# Mutating a nanobody against a Roadblock/LAMTOR2 domain protein

The target was a Roadblock/LAMTOR2 domain-containing protein from Desulfomonile tiedjei. The site comprised a strand, its flanking loops and neighbouring helices.

Target sequence: MADLVLTKQSLDRIDEILGNLLGRSGAHTVLLIDKAGQLISFQGSMDQEKVASLAALTAANYGATTAIARLFGEEEFTLLFHKGKVENIHFSNVGDEYLMITIFNNNTHLGLVRLEVRKGLEEIEAMFAENLRQWFNT

Starting nanobody: QVQLVESGGGLVRPGGSLRLSCAASGSTFGIRYMGWYRQAPGKQRELVARISSAGNTYYADSVKGRFTISRDNAKNAVYLQMNSLKPEDTAVYYCNAFKVLGPVEDYWGQGTQVTVSS

Predicted starting complex, target first:
């Protein structure tokens, strides 16, 4: 079922969206992953070996954080963000099945990152909605 | 199993140009990213340039404006045009191919020497 949404055309479009997001946000790395930790697409300066490891770790982190949110009666936290001394990590849902992970340092700030991530999410979700309409109309 | 074969390395004077080529063979279906890394003696391997199957590119700051990566998806080949070469570009250059979706698979060539010297 999920594999039917991730066509070559969809992957190429996602790649373009992540590239634009990276350039506008000032972040140095962005990933799209599924919630099992499978790497779907990425852009930026980080080595692909580290990106693959990060995909697995951030998916697990998100799952644990969501479980914590549910103990408080929340479906999820509205902002999930790890602030380091130098490196920062922002988490965002993309639909129900995917996560966008954006990694940035002091060359930018959370406000701009959140703004550009929201724009990228809207583009990806619009793409998924169009694919779903085509699925039902076949 | 993917096999990567680099070519085009050599000795060149500062300011010169070289074009590296790399072809992937074997089970090449699903290679999303191809790129070039380099390693100078005593230094860690570093990413030089990466290109996705969609043509989206990334360049290390040290090579921006001088190097151009390109890709032929039908041949599963990647190319690095290196202009305005500097002694600091001297390194072994490695071709890389990277699959995503399912198990992440990371493939490396044997490397080709690039030497920039007077």

Numbering is sequential along each chain and follows no antibody scheme. All structures and effects on binding were computed, not measured.

In the starting model, binder Tyr33, Arg50 and Phe98 surrounded target Phe42, while Leu101 in CDR3 lay against target Leu6, Leu11 and Ile40. Binder Arg32 formed a salt bridge with target Asp12, and binder Tyr37, Asn96 and Asp106 hydrogen-bonded to target Gln48.

## Y58F and F98R

Y58F in CDR2 with F98R in CDR3 was predicted to be strongly deleterious, leaving no reliable binding mode. Binder Tyr58 had rested on target Gly44 and Ser45, and Phe98 on target Leu39, Phe42 and Gln48. A charge probably suited that largely hydrophobic patch poorly, though neither mutation was tested alone.

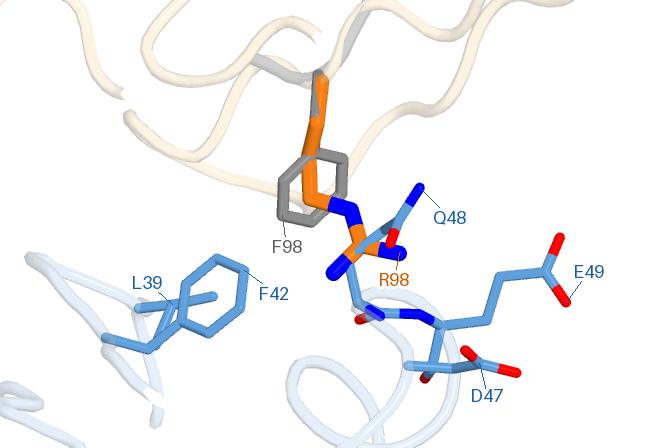
F98R laid onto the earlier pose, with the old side chain gray, the new one orange and target residues, including Leu39, Phe42 and Gln48, blue. Here and below, any dashes link polar atoms that lie close in one sampled model; the text goes by what most predictions agree on, which may be fewer bonds.

## S52F and L101K

The S52F, L101K mutant was predicted to be deleterious. In CDR2, Phe52 reached target Phe42 and Gln43, but binder Lys101 kept neither leucine's packing nor its backbone hydrogen bond to target Leu39. Lysine plausibly preferred solvent to that nonpolar surface.

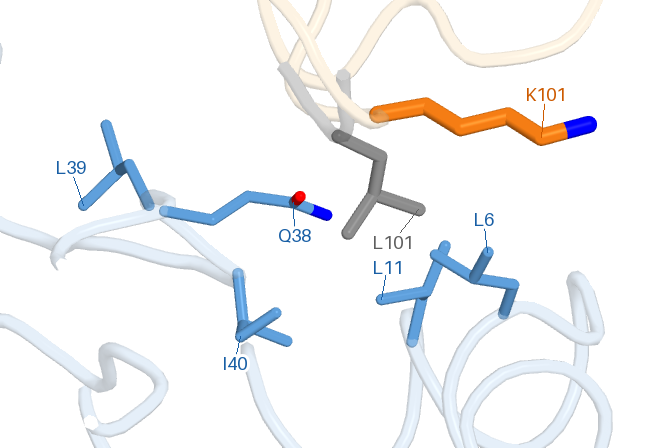
L101K beside target Leu6, Leu11, Leu39 and Ile40.

## S52D and G102S

For S52D with G102S, the prediction was strongly deleterious, and the nanobody could not be placed confidently. Binder Ser52 had grazed target Asp15, and the Gly102 backbone had bonded to target Gln38. These modest contacts did not explain so large an effect.

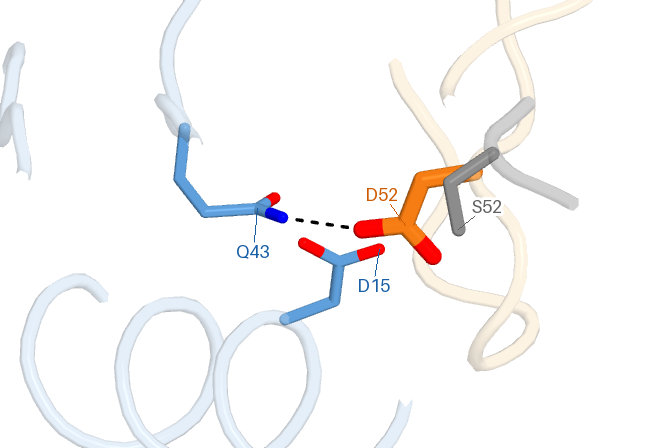
S52D near target Asp15 and Gln43.

## R50K, N56Q, Y58F and L101Y

Together, R50K, N56Q, Y58F and L101Y were predicted to be strongly deleterious, with no dependable pose. In CDR2, Arg50 had hydrogen-bonded to the target backbone at Gly44 and Met46, and Asn56 at Asp15. Lysine may have failed to reproduce arginine's bonds, and tyrosine may have been too bulky for Leu101's place.

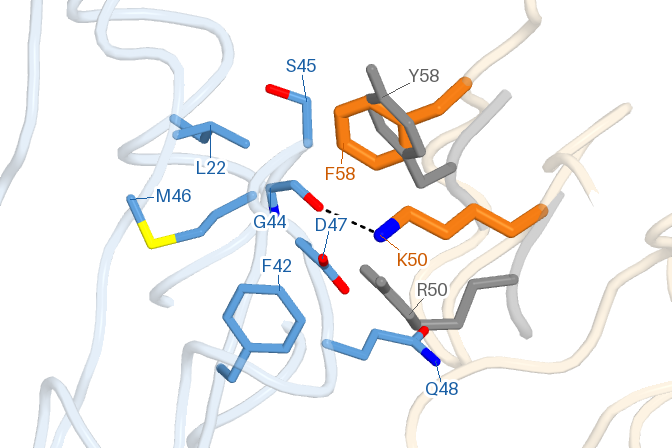
R50K and Y58F with target Phe42, Gly44, Ser45 and Met46.

## G102H and D106S

G102H with D106S, both in CDR3, was predicted to be beneficial and became the best design so far. Binder Asp106 had sat close to target Glu49; serine kept the hydrogen bond to target Gln48 without the charge, probably relieving repulsion. His102 only brushed target Gln38, losing glycine's backbone bond, so serine seemed the likelier contributor. Both mutations were carried forward.

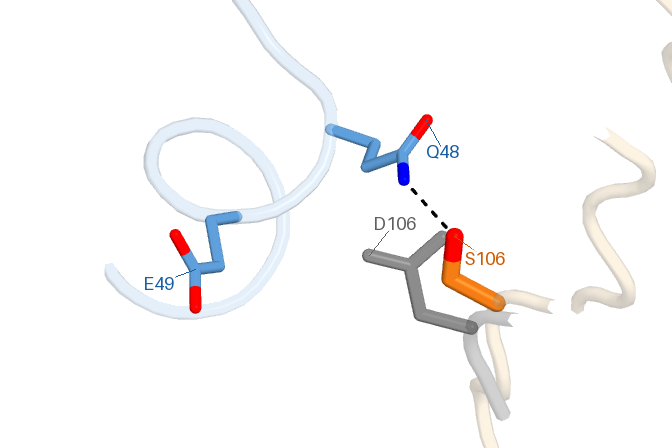
D106S beside target Gln48 and Glu49.

## S52D and S53G

Adding S52D and S53G was predicted to be deleterious. Binder Asp52 gained a hydrogen bond to target Gln43 but approached the like charge of target Asp15. Gly53 lost serine's bond to target Asp12, and binder Tyr33 let go of Asp15. The losses apparently outweighed the gains in this background.

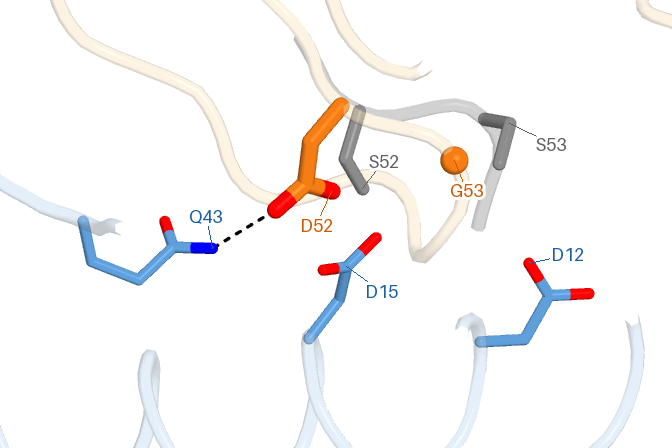
S52D and S53G with target Asp12, Asp15 and Gln43.

## L101I and S106D

L101I with the reversion S106D also had a deleterious predicted effect. Binder Ile101 still touched target Leu11 and Ile40, exchanging Gln38 for Leu6, and Asp106 still bonded to target Gln48. With the contacts so similar, the restored negative charge was a possible cause, as was isoleucine's different branching.

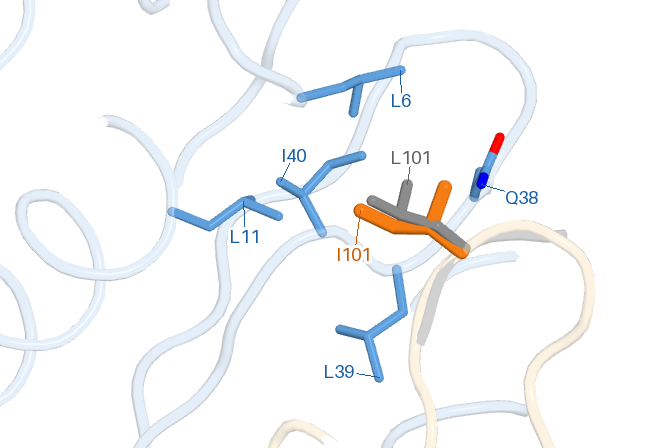
L101I among target Leu6, Leu11, Gln38 and Ile40.

## V104M and S106Q

The CDR3 pair V104M and S106Q was predicted to be deleterious. Met104 packed against target Leu39 and Ala52, which valine had hardly reached, and Gln106 retained the bond to target Gln48. Binder Tyr37 lost a bond to target Asp47, but the contacts offered no clear explanation.

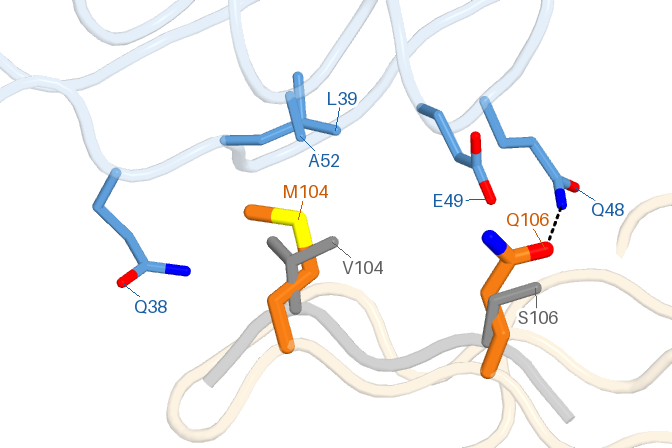
V104M and S106Q near target Leu39, Gln48 and Ala52.

## Y33H and S106R

Combining Y33H with S106R was deleterious in the prediction. In CDR1, His33 held on to target Phe42 but lacked tyrosine's hydrogen bonds to target Asp15 and Ser41, presumably for want of reach. Binder Arg106 lay against target Gln48 and Glu49, giving up serine's hydrogen bond without forming a salt bridge.

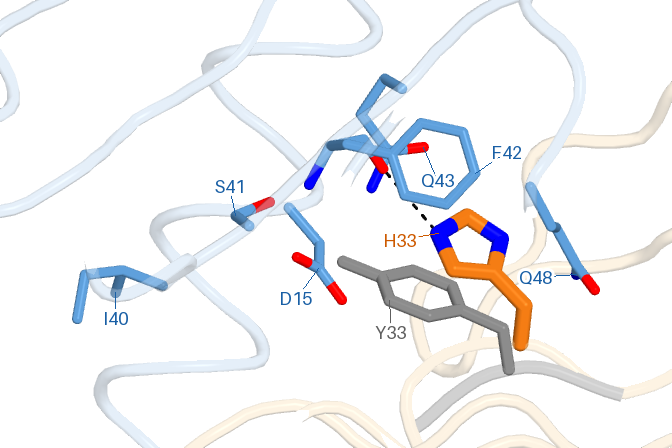
Y33H beside target Asp15, Ser41 and Phe42.

## N96H and F98M

N96H with F98M was predicted to be deleterious. Binder His96, like the asparagine in the best design so far, scarcely met target Gln48. Met98 kept target Phe42 and Gln48 but lost Leu39, suggesting that a flexible chain covered the patch less well than a ring. Binder Ser106 also lost its bond to Gln48.

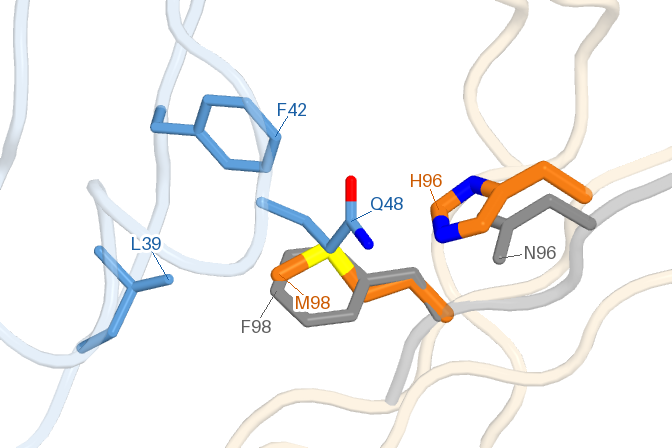
F98M and N96H with target Leu39, Phe42 and Gln48.

## R50M, N96G, F98L and L101I

The mutant carrying R50M, N96G, F98L and L101I was predicted to be strongly deleterious, and no convincing complex emerged. Methionine could not supply binder Arg50's side-chain bond to target Gly44, and two of the residues enclosing target Phe42 changed at once, which may have loosened the centre of the interface.

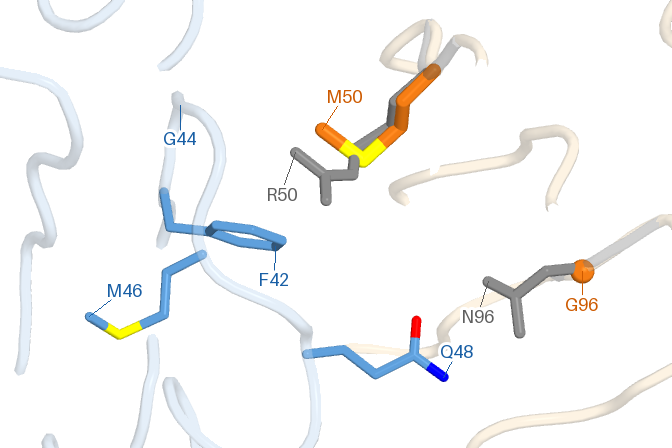
R50M and N96G laid onto the earlier pose, near target Phe42, Gly44 and Gln48.

## R50D, N96F, F98L and L101K

R50D, N96F, F98L and L101K likewise gave a strongly deleterious prediction and an uncertain pose. Binder Arg50 and Phe98 had packed against target Phe42, and Leu101 against target Leu11 and Ile40. Shortening the first two and charging the third probably undermined both patches.

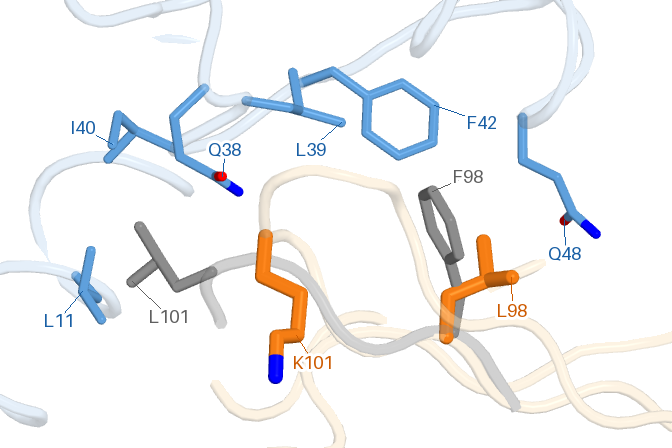
F98L and L101K laid onto the earlier pose, with target Leu11, Leu39, Ile40 and Phe42.

## S52D, S53G, A54S and S106D

The combination of S52D, S53G, A54S and S106D was predicted to be strongly deleterious, without a trustworthy pose. The three CDR2 residues had contacted target Asp12 and Asp15, and Ser106 had bonded to target Gln48. Adding carboxylates near both acidic parts of the site may have been too costly.

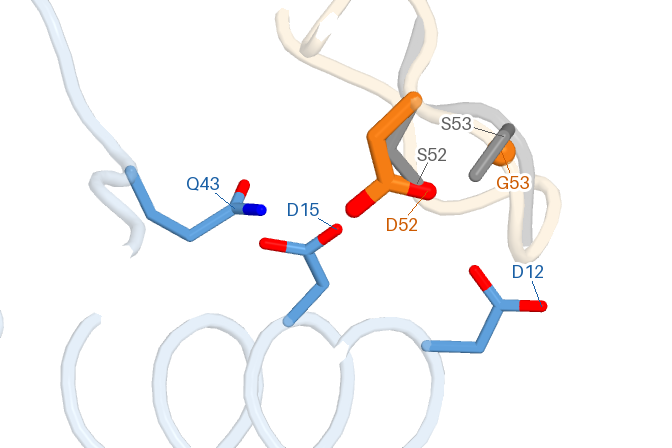
S52D and S53G laid onto the earlier pose, beside target Asp12, Asp15 and Gln43.

## Y33V, N56Y, F98R and S106D

A strongly deleterious effect was predicted for Y33V, N56Y, F98R and S106D, and the nanobody had no clear placement. Binder Asn56 had been peripheral, whereas Tyr33 and Phe98 had both pressed on target Phe42. Losing those rings was a likely cause, although their share could not be separated.

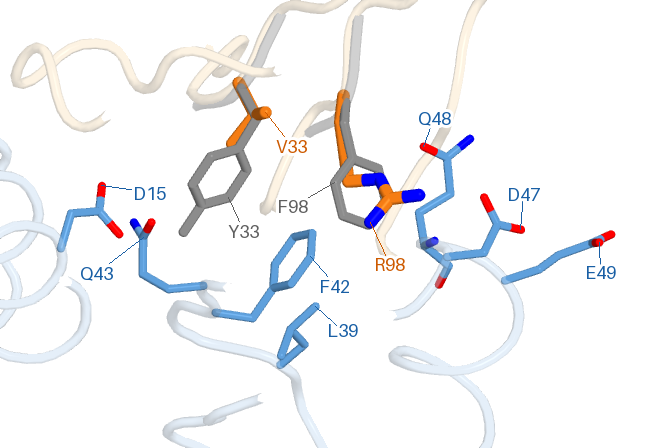
Y33V and F98R laid onto the earlier pose, near target Asp15, Leu39, Phe42 and Gln48.

## S52D and V104A

S52D with V104A was predicted to be deleterious. Binder Asp52 again bonded to target Gln43 while lying close to Asp15, and Ala104 only skimmed target Ala52. Binder Ser53 lost its bond to target Asp12 and Leu101 its contact with target Leu11, which may have accounted for the cost.

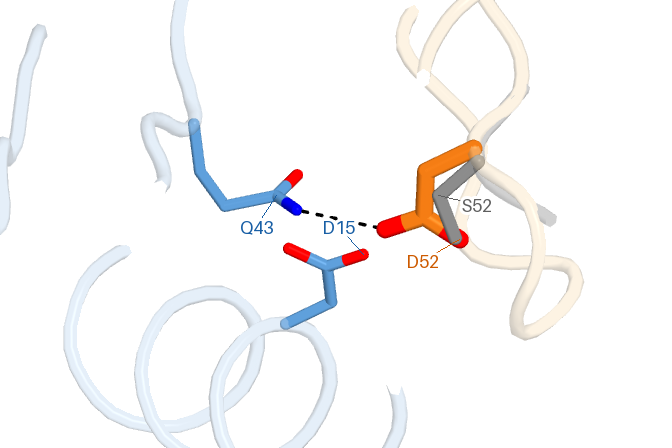
S52D with target Asp15 and Gln43.

## V100M and S106D

Pairing V100M with S106D was predicted to be strongly deleterious, and the complex could not be modelled with confidence. Binder Val100 had sat against target Leu39. The longer methionine may have crowded that contact, while Asp106 presumably brought back the repulsion from target Glu49.

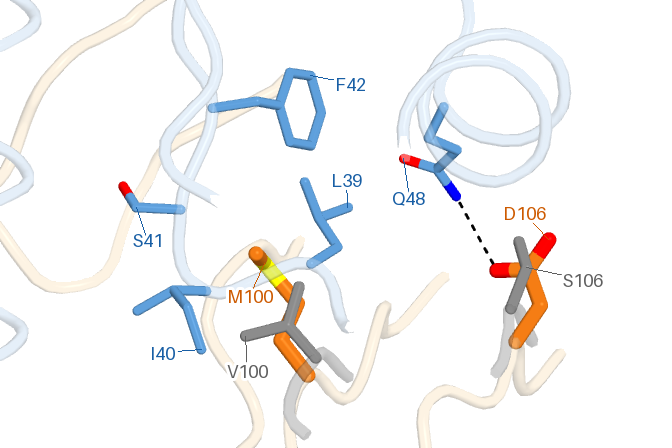
V100M and S106D beside target Leu39, Ile40 and Gln48.

## S52D, S53G, H102G and V104A

Together, S52D, S53G, H102G and V104A were predicted to be beneficial, and all were kept. Restoring binder Gly102 recovered the backbone bond to target Gln38, while Ala104 stayed marginal. In CDR2, Asp52 bonded to target Gln43, and the Gly53 backbone and Asn56 both bonded to target Asp15, although Asp52 remained near that like charge.

S52D had been predicted to be deleterious with either S53G or V104A while His102 was present. The gain therefore seemed to depend on the combination, perhaps because the glycines let both loops settle together.

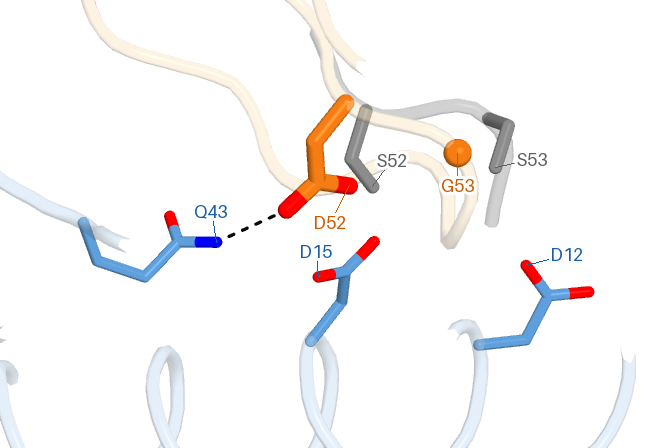
S52D and S53G near target Asp12, Asp15 and Gln43.

## The design with S52D, S53G, V104A and D106S

This last mutant was the best overall. Relative to the start, its four net mutations were predicted to be strongly beneficial, with moderate confidence in the modelled interface.

Final nanobody: QVQLVESGGGLVRPGGSLRLSCAASGSTFGIRYMGWYRQAPGKQRELVARIDGAGNTYYADSVKGRFTISRDNAKNAVYLQMNSLKPEDTAVYYCNAFKVLGPAESYWGQGTQVTVSS

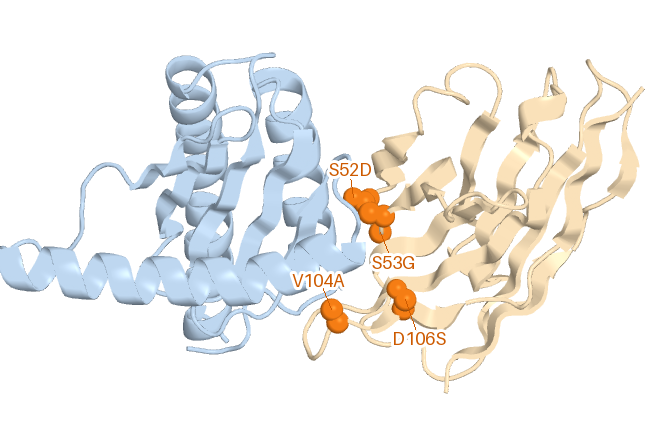
The final complex, with the target pale blue, the binder pale orange and side chains differing from the start as orange spheres.

## What this target wants from a binder

The predictions favored aromatic residues at binder positions 33 and 98 around target Phe42, with Arg50 adding packing and a bond to the target backbone. Binder Val100 and Leu101 supplied aliphatic contacts to target Leu6, Leu11, Leu39 and Ile40, and binder Arg32 paired with target Asp12 and Asp15.

At the rim, they favored a small, neutral hydrogen-bonding residue at binder position 106, where serine finally bonded to both target Gln48 and Glu49. Binder Asp52 was favored only in company with Gly53, Gly102 and Ala104. The models argued against charges at binder positions 98 and 101, aspartate or long side chains at 106, and replacing Tyr33 or Arg50. Because every mutant combined changes, each of these preferences remained an inference.